Fitting an antibody Fv to the UPF0248 protein YN1551_2990

A surface that mixes charged and nonpolar groups sets a binder two tasks. It must cover rings and hydrocarbon side chains closely, and it must compensate the neighbouring polar groups for the water they lose. The site considered here, on the UPF0248 protein YN1551_2990 from Saccharolobus islandicus, posed both: an acidic loop lay between strands bearing tyrosines and a valine, with arginines nearby.

Target sequence: MKIKDAVNMIRWEYREKIDDYVIIIIDRLTENGLKEISFSELDAVDNNYLYLKSEENTVIPLHRVLMIKRKSDNALIWKR

Starting Fv: VH: QVQLVQSGAEVKKPGSSVKVSCKASGYTFISYIISWVRQAPGQGLEYLGYITPNDGTTNYNDKFKGRVTITADKSTSTAYMELSSLRSEDTAVYYCARSGPYGKFKSFRVWGQGTMVTVSS VL: DVVMTQSPLSLPVTLGQPASISCRSSQSLTQDVGLTYLYWFQQRPGQSPRRLIYKVSNRNSGVPDRFSGSGSGTDFTLKISRVEAEDVGVYYCMQSLQSPPTFGQGTKLEIK

Structure prediction before any mutation:
């Protein structure tokens, strides 16, 4: 399953519990090289980017996405 | 706490160059892009270009056709804009402004105080 | 380049009264995923620009709730519900969907 389709499936199927889902991305600016993005921060997704709600108009290239996890049970929902 | 502090006013002759600095503080310099915008006296705002300090990638407004060069120094958290072949029409206040990471859409959330550049014979 | 046209260019307002500024773009500012890249800036006399509103209607942190943005497609509006003395300055709309980013001509708000 492509990352865009996985993101959209989660936003649709788990919309009432969306705060429980996070995206793990590669981010060289963090200590461990990873950053967590809550699904509640997402505005949109297309074939190339995640679009965040932030005041900074942040877009994140999809190739930086490593996995999707559920916080409540630490389940791995999707992996690259 | 996020600040962009620019270099002081300059008076230049036509045909010369000017280089304006923009020192960033209060955030991770390489995570955000720096854009440059100018405002002629009594006029509106005009975009010049940007730099991504992490990798040095630049993009310039075509209207300036190779007269503008934007650089960044990661070690001092400072961006620079150089405008060459100055004309009297280049008399303006020059601003640096910060936009978000990955910078596809410029948002100009944070602005420097501006640098007046006067070009006169 | 996308042309941004503001109206009025000069806006004298009595303290405590509402103000409304129109901005029209020469092309739609809405991306395929539904996001609209229209922004409002305030420039007080002698100061650098300050962003008020991002993506049509979202206020920046610290911007009073008397400021609101609305609109879609090519037609946008900035409203101030009750003008205060500190609101004097020039207001600019800007689009950031198409490169280069472009600004409207500005609307000078004055207290009459």
């Amino acid at each position: 399953m492509k990352i865009k389709d996985a993101v959209n499936m989660i936003r649709w199927e788990y919309r009432e519990k969306i705060d429980d889902y996070v995206i793990i991305i590669i981010d060289r600016l963090t200590e461990n090289g990873l950053k967590e993005i809550s699904f509640s921060e997402l505005d949109a997704v297309d074939n190339n980017y995640l679009y965040l709600k932030s005041e900074e108009n942040t877009v994140i290239p999809l190739h930086r996405v490593l996995m999707i996890k559920r916080k409540s049970d630490n389940a791995l929902i999707w992996k690259r | 706490q996020v600040q962009l502090v620019q270099s002081g006013a300059e008076v230049k002759k036509p045909g010369s160059s000017v280089k304006v600095s923009c020192k960033a503080s209060g955030y991770t310099f390489i995570s955000y892009i720096i854009s440059w915008v100018r405002q002629a006296p009594g006029q509106g705002l005009e975009y010049l270009g940007y730099i991504t300090p992490n990798d040095g990638t630049t993009n310039y407004n075509d209207k300036f056709k190779g007269r503008v060069t934007i650089t960044a120094d990661k070690s001092t958290s400072t961006a620079y804009m150089e405008l060459s072949s100055l004309r009297s029409e280049d008399t303006a206040v020059y601003y640096c402004a910060r936009s978000g990471p990955y910078g596809k859409f410029k948002s100009f959330r944070v602005w420097g105080q501006g640098t007046m550049v006067t070009v006169s014979s | 380049d996308v042309v941004m046209t503001q109206s009025p260019l000069s806006l004298p307002v009595t303290l405590g009264q509402p103000a409304s500024i129109s901005c029209r773009s020469s092309q739609s500012l809405t991306q395929d995923v539904g996001l609209t890249y229209l922004y409002w800036f305030q420039q007080r006399p002698g100061q650098s620009p300050r962003r008020l509103i991002y993506k049509v209607s979202n206020r920046n942190s610290g911007v009073p709730d008397r400021f609101s943005g609305s609109g879609s497609g090519t037609d946008f509006t900035l409203k101030i519900s009750r003008v205060e003395a500190e609101d004097v300055g020039v207001y600019y709309c800007m689009q950031s969907l198409q490169s280069p980013p472009t600004f409207g001509q500005g609307t000078k708000l004055e207290i009459k």

Every verdict on binding below came from a prediction about the interface, and the structures too were computed rather than measured. Residues are numbered sequentially along each chain. The prefixes H: and L: mark the binder's heavy and light chains, and residues without a prefix belong to the target.

In the starting model, CDR-H3 ran along the target from Glu55 to Pro61, while CDR-L1 covered Asp43, Ala44 and Tyr51. Each trial applied mutations chosen by a script to the working design, meaning the best variant so far, and was judged against it.

Trial 1. Four mutations were made together: H:Ile30Thr, H:Lys106Leu, H:Arg109Asn and L:Val33Tyr. H:Ile30 had rested on Leu29 and L:Val33 on Ala44, H:Arg109 had formed salt bridges with Glu55 and Glu56, and H:Lys106 had no consistent partner. The set was predicted to weaken binding and was dropped. No reliable pose emerged. Removing a positive charge from the acidic loop was a plausible cost, though inseparable from the other changes.

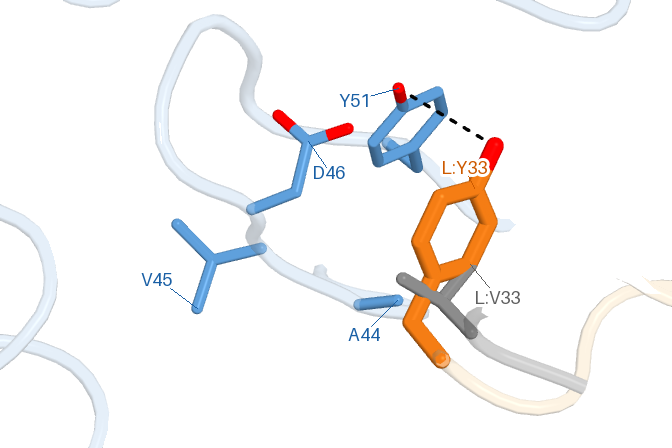
L:Val33Tyr beside Ala44, Val45, Asp46 and Tyr51, with the old side chain gray, the new one orange and target residues blue. Here and below, any dashes link polar atoms that lie close in one sampled model; a bond that most other predictions lack is treated as absent in the text.

Trial 2. This variant combined H:Tyr102Leu, H:Arg109Lys, L:Val33Lys and L:Lys55Glu. H:Tyr102 had lain across Val59, Ile60, Pro61 and Arg64, H:Arg109 had paired with the loop glutamates, L:Val33 had touched Ala44, and L:Lys55 had paired with Asp43. Predicted binding weakened greatly, so the starting design stayed. The complex could not be modelled with confidence, but a glutamate in place of the partner of Asp43 may have added repulsion.

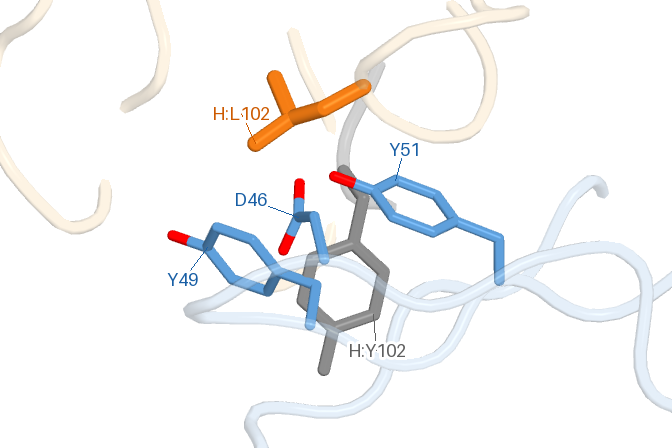
H:Tyr102Leu with Asp46, Tyr49 and Tyr51, the previous binder superimposed on the new pose.

Trial 3. L:Val33Leu lengthened by one carbon a side chain that had sat against Ala44. It was predicted to weaken binding and was not kept. The leucine's placement was uncertain. Since both residues are nonpolar, size or branching was the likelier difficulty.

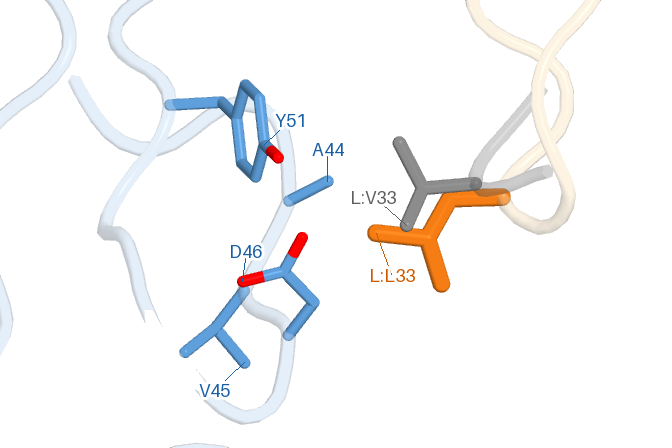
L:Val33Leu near Ala44, Val45, Asp46 and Tyr51.

Trial 4. H:Pro101Lys exchanged a rigid ring, which had leaned on Thr58, for a flexible cation. Predicted binding hardly changed, and the proline was retained. The lysine formed a salt bridge with Asp27 but also approached the like charge of Lys35, while H:Arg109 lost its bridge to Glu56 and H:Tyr102 lost some packing. Gains and losses may have cancelled.

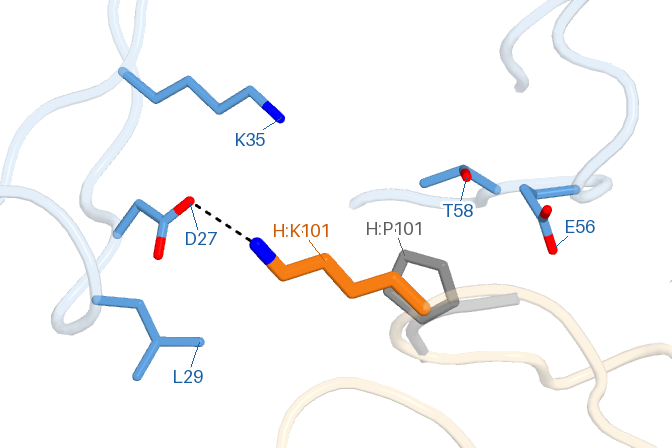
H:Pro101Lys among Asp27, Leu29, Lys35, Glu56 and Thr58.

Trial 5. H:Ser107Tyr put an aromatic ring where a small side chain had met Asn57. The mutation was predicted to weaken binding, and the serine stayed. Without a dependable pose the cause remained open, although there may have been too little room beside the target loop.

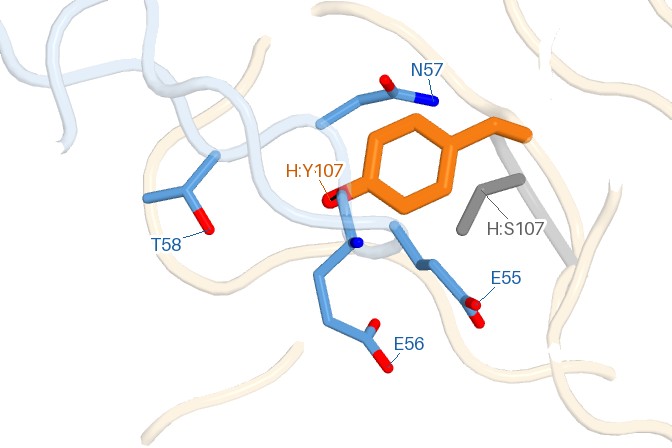
H:Ser107Tyr beside the target loop from Glu55 to Thr58.

Trial 6. In CDR-H1, H:Ser31Met extended a residue that had only grazed Leu29. The prediction for binding was about the same, so the mutation was set aside. Methionine did pack against Leu29, but H:Gly100 lost its backbone-to-backbone hydrogen bond with Glu56, and H:Tyr102 traded Pro61 and Arg64 for Thr58. The added nonpolar contact was perhaps offset by these shifts in CDR-H3.

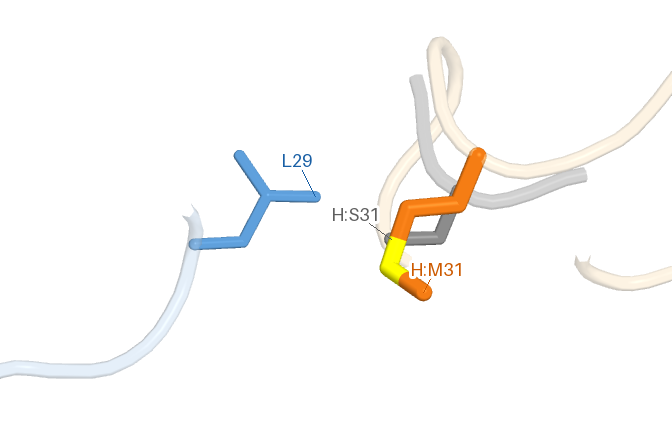
H:Ser31Met next to Leu29.

Trial 7. H:Ser99His introduced an imidazole at a position in marginal contact with Glu56. It left predicted binding essentially unchanged and was not adopted. Histidine engaged Glu56 no more closely than serine had, which probably explained the indifference. Elsewhere, L:Arg51 gained a hydrogen bond to Asn57 while some CDR-H3 contacts lapsed.

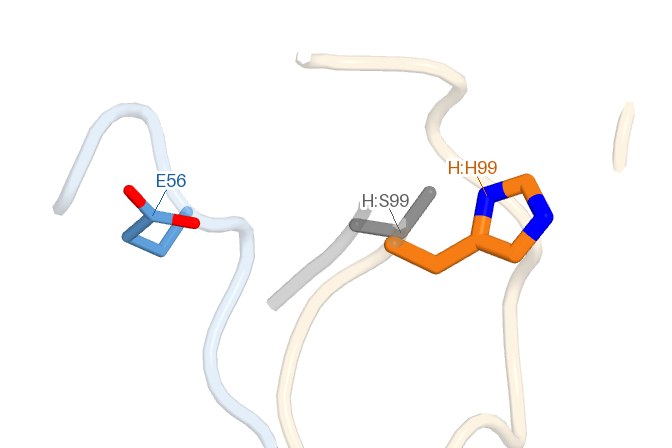
H:Ser99His next to Glu56.

Trial 8. L:Leu35Trp enlarged a side chain that had covered Asp43 and Tyr51. Binding was predicted neither to strengthen nor to weaken appreciably, and leucine remained. The tryptophan could not be placed reliably, so the contacts offered no explanation.

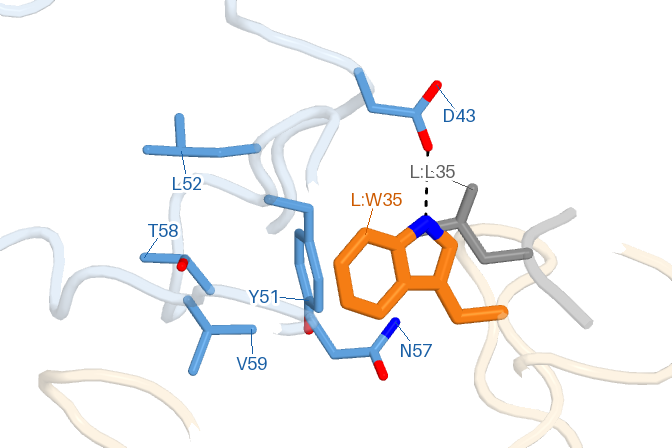
L:Leu35Trp with Asp43, Tyr51, Leu52 and Asn57 to Val59.

Trial 9. H:Tyr102Gln replaced the ring spanning Val59, Ile60, Pro61 and Arg64 with a slimmer amide. This was predicted to strengthen binding, and the variant became the working design. Glutamine still touched Val59 and formed hydrogen bonds to the backbone of Asn57 and Val59. The backbone of H:Phe105 also bonded to Asn57, and H:Ser107 to Glu56, although H:Gly100 lost its bond to the Glu56 backbone. An amide can both donate and accept hydrogen bonds, and the rearranged polar network probably outweighed the lost packing.

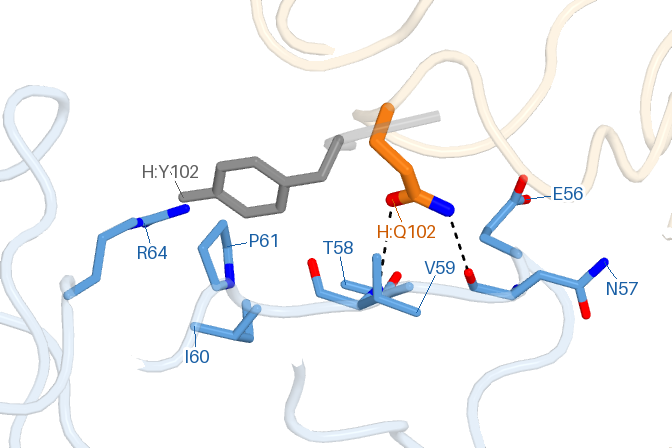
H:Tyr102Gln alongside Glu56 to Pro61 and Arg64.

Trial 10. L:Val33Tyr was next made alone, at a valine that now contacted Ala44, Asp46 and Tyr51. A large weakening of binding was predicted, and the mutation was rejected. The model gave no trustworthy pose. Together with the leucine of trial 3, the result suggested a space that suited valine but nothing much larger.

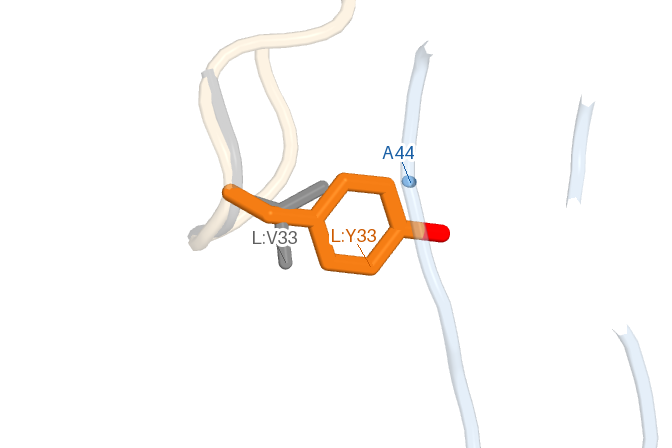
L:Val33Tyr with Ala44, the previous binder superimposed on the new pose.

Trial 11. H:Asn54Asp, H:Pro101Arg, H:Gln102Tyr and L:Tyr37Phe came as a group. H:Asn54 had brushed Arg28, H:Pro101 had rested on Thr58, H:Gln102 had bonded to the target backbone, and L:Tyr37 had skimmed Tyr51 and Asn57. The group was predicted, with some doubt, to weaken binding, and it was not kept. H:Asp54 paired with Arg28, L:Phe37 packed against Tyr51, and H:Tyr102 regained its old site, adding a hydrogen bond to Arg64. H:Arg101 bridged to Asp27 but came close to Arg64. That repulsion and the loss of the glutamine's network may have outweighed the gains.

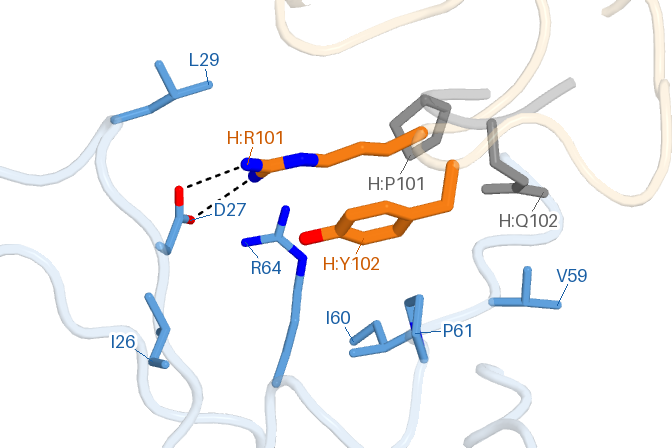
H:Gln102Tyr and H:Pro101Arg with Asp27, Leu29, Val59 to Pro61 and Arg64.

Trial 12. Here H:Gln102Tyr accompanied H:Gly100Ala, H:Ser107Ala and L:Asn60Ser. The glutamine had bonded to Asn57 and Val59, and H:Ser107 to Glu56, whereas H:Gly100 and L:Asn60 had scarcely reached Glu56 and Glu55, respectively. Predicted binding weakened, leaving the working design as it was. Both alanines settled against Asn57, and the tyrosine again bonded to Arg64. The hydrogen bonds from H:Gln102, H:Phe105 and H:Ser107 were gone, however, and the new contacts may not have repaid them.

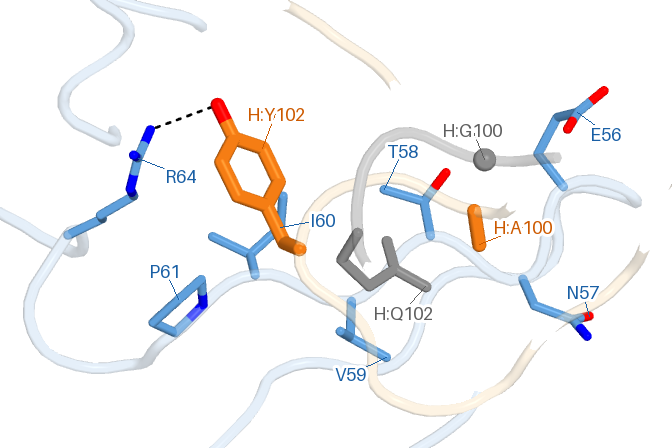
H:Gln102Tyr and H:Gly100Ala beside Glu56 to Pro61 and Arg64.

Trial 13. H:Asn54Asp, on its own, placed a negative charge where the amide had lightly touched Arg28. No clear change in binding was predicted, and the asparagine stayed. The aspartate did form a salt bridge with Arg28. Charged groups must shed water to pair, which may have absorbed the benefit in this setting.

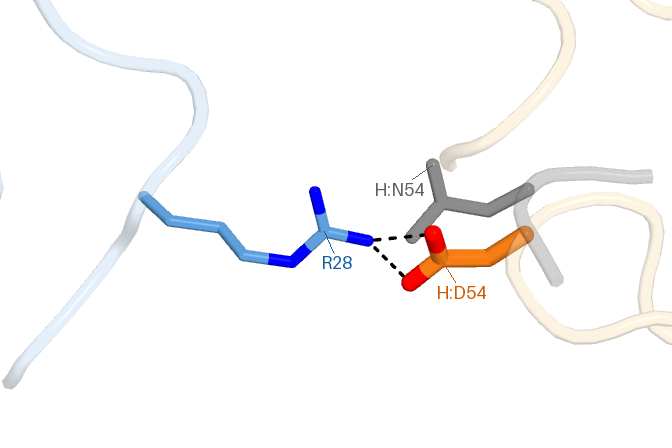
H:Asn54Asp next to Arg28.

Trial 14. The mutations were H:Gln102Gly, H:Phe105Leu, L:Val33Tyr and L:Leu35Ile. H:Gln102 had held the target backbone, H:Phe105 had lain on Tyr51 and Val59, and the two light-chain residues had together covered Asp43, Ala44, Asp46 and Tyr51. The combination was predicted to weaken binding severely and was discarded. Its geometry was uncertain. L:Val33Tyr had been very costly alone and might have sufficed, so little could be inferred about the others.

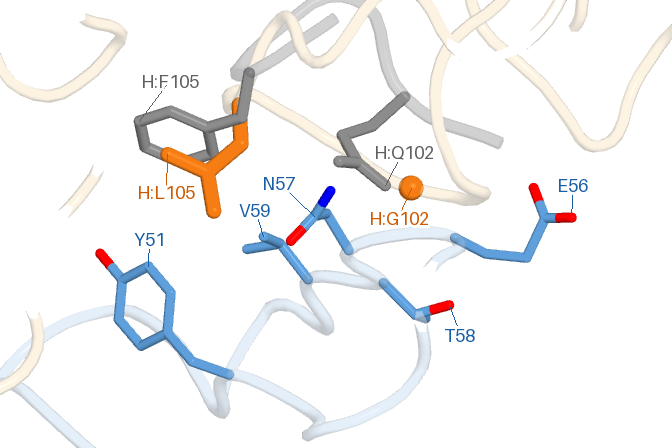
H:Phe105Leu and H:Gln102Gly with Tyr51 and Glu56 to Val59.

Trial 15. H:Tyr32Arg, H:Arg98His, L:Leu35Arg and L:Lys55Leu redistributed the binder's positive charge. At Glu56, H:Tyr32 had supplied packing and H:Arg98 a salt bridge, and L:Leu35 and L:Lys55 had played the same roles at Asp43. Binding was predicted to weaken sharply, and none of the mutations was carried forward. No convincing pose was obtained. Arginines at nearby sites apparently could not stand in for the original charge pairs and packing.

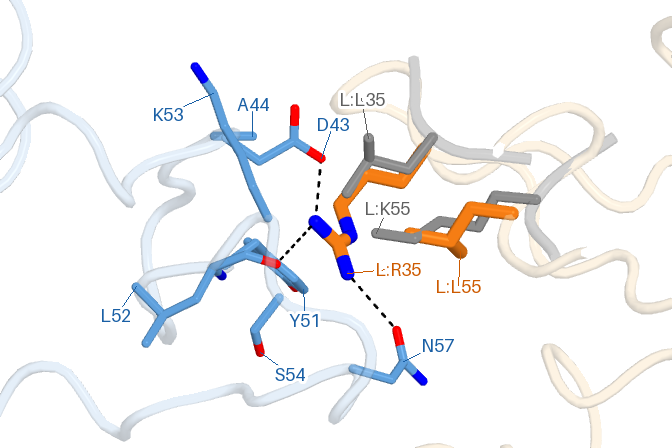
L:Leu35Arg and L:Lys55Leu with Asp43, Ala44, Tyr51 to Ser54 and Asn57.

Trial 16. H:Gly100Ala and H:Gln102Tyr were joined by L:Gln31Leu and L:Tyr37Phe. H:Gly100 had grazed Glu56, and H:Gln102 had bonded to the backbone of Asn57 and Val59. L:Gln31 had packed and hydrogen-bonded with Tyr51, which L:Tyr37 had only skimmed. The set was predicted to strengthen binding, and all four mutations entered the working design. L:Leu31 and L:Phe37 both lay against Tyr51, H:Tyr102 covered Ile60, Pro61 and Arg64 with a hydrogen bond to the last, and H:Ala100 made only light contact. L:Arg51 also bonded to Asn57. A more nonpolar enclosure for Tyr51 was a plausible reason. Only L:Gln31Leu had been absent from both trials 11 and 12, but those carried other mutations too, so it could not take sole credit.

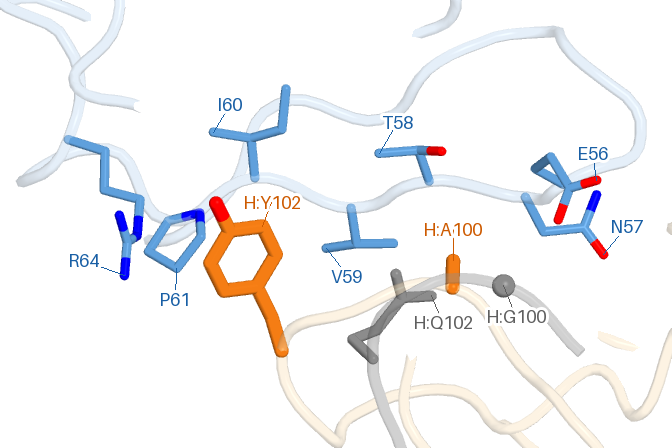
H:Gln102Tyr and H:Gly100Ala with Glu56 to Pro61 and Arg64.

Trial 17. H:Asn54Asp was applied to this new background, in which the asparagine still made only glancing contact with Arg28. This time it was predicted to strengthen binding, and it was kept. The salt bridge with Arg28 formed with no other contact gained or lost, making it the likely source of the benefit. The same bridge had brought no clear gain in trial 13, so its value seemed to depend on the rest of the interface in a way the contacts did not explain.

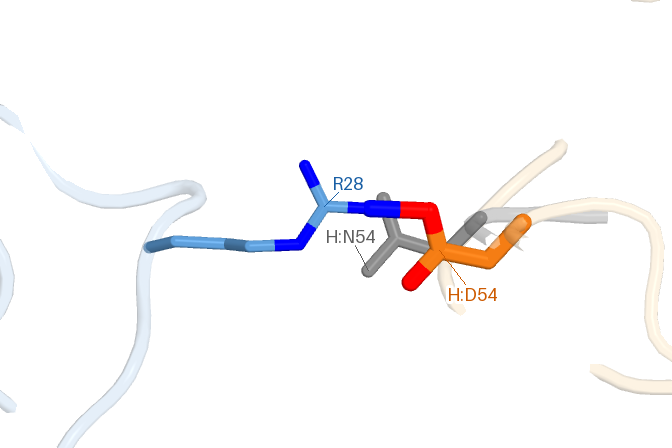
H:Asn54Asp shown with Arg28.

Trial 18. H:Arg98Tyr, H:Tyr102Glu, L:Val33Lys and L:Tyr54Phe were made together. H:Arg98 had paired with Glu56, and H:Tyr102 had engaged Val59, Pro61 and Arg64. L:Val33 had met Ala44 and Asp46, while the framework residue L:Tyr54 had lined Ser54, Glu55 and Asn57. Predicted binding weakened by a wide margin, and the working design stood. The pose was unreliable, but a lost salt bridge, a lost ring and a long side chain in place of L:Val33 could each have contributed.

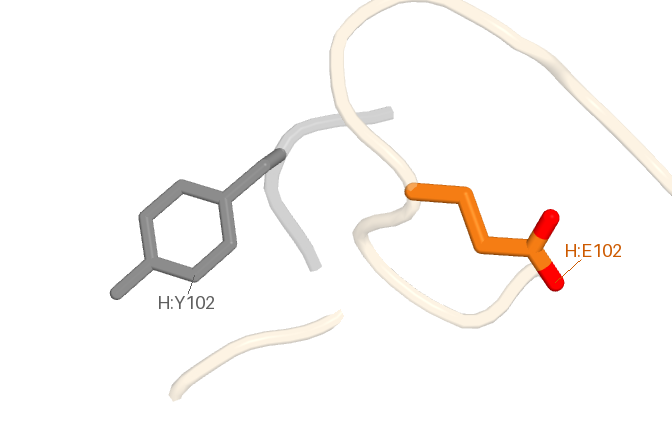
H:Tyr102Glu, with the previous binder superimposed on the new pose and no target residue near enough to be drawn.

The highest-ranked variant was that of trial 17, which differed from the start by H:Asn54Asp, H:Gly100Ala, L:Gln31Leu and L:Tyr37Phe. It was predicted to bind far more strongly than the starting Fv, and its interface was modelled with moderate confidence.

Final Fv: VH: QVQLVQSGAEVKKPGSSVKVSCKASGYTFISYIISWVRQAPGQGLEYLGYITPDDGTTNYNDKFKGRVTITADKSTSTAYMELSSLRSEDTAVYYCARSAPYGKFKSFRVWGQGTMVTVSS VL: DVVMTQSPLSLPVTLGQPASISCRSSQSLTLDVGLTFLYWFQQRPGQSPRRLIYKVSNRNSGVPDRFSGSGSGTDFTLKISRVEAEDVGVYYCMQSLQSPPTFGQGTKLEIK

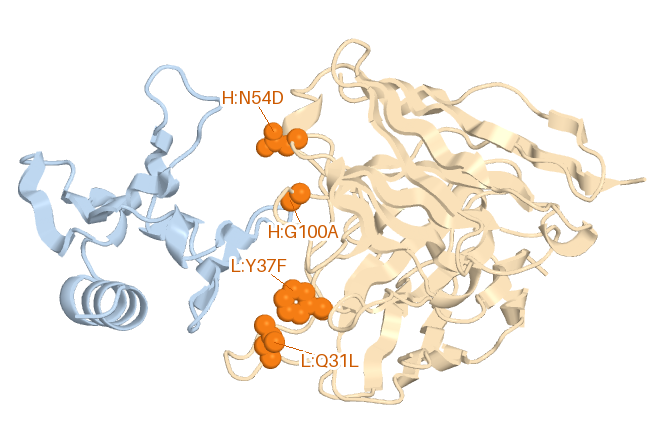
The whole final complex, with the target pale blue, the binder pale orange and the side chains that differ from the start as orange spheres.

Taken together, the predictions favored a binder that matched the site's charges and surrounded Tyr51 with nonpolar side chains. H:Arg98 and H:Arg109 met the acidic loop at Glu55 and Glu56, supported by hydrogen bonds from L:Arg51 and L:Ser61. L:Lys55 paired with Asp43, and H:Asp54 with Arg28, although the benefit of the latter depended on background. Around Tyr51, the favored set was L:Leu31, L:Leu35, L:Phe37 and H:Phe105. Position H:102 was served by either of two side chains that combined packing with hydrogen bonding: glutamine directed at the target backbone or, in the best combination, tyrosine reaching Pro61 and Arg64.

The predictions disfavored larger residues in place of L:Val33 and a bulky ring in place of H:Ser107. Every variant that replaced H:Arg98, H:Arg109 or L:Lys55 also ranked lower, though always with other mutations present. A positive charge at H:101 showed no advantage, probably because reaching Asp27 brought it near another cation on the target.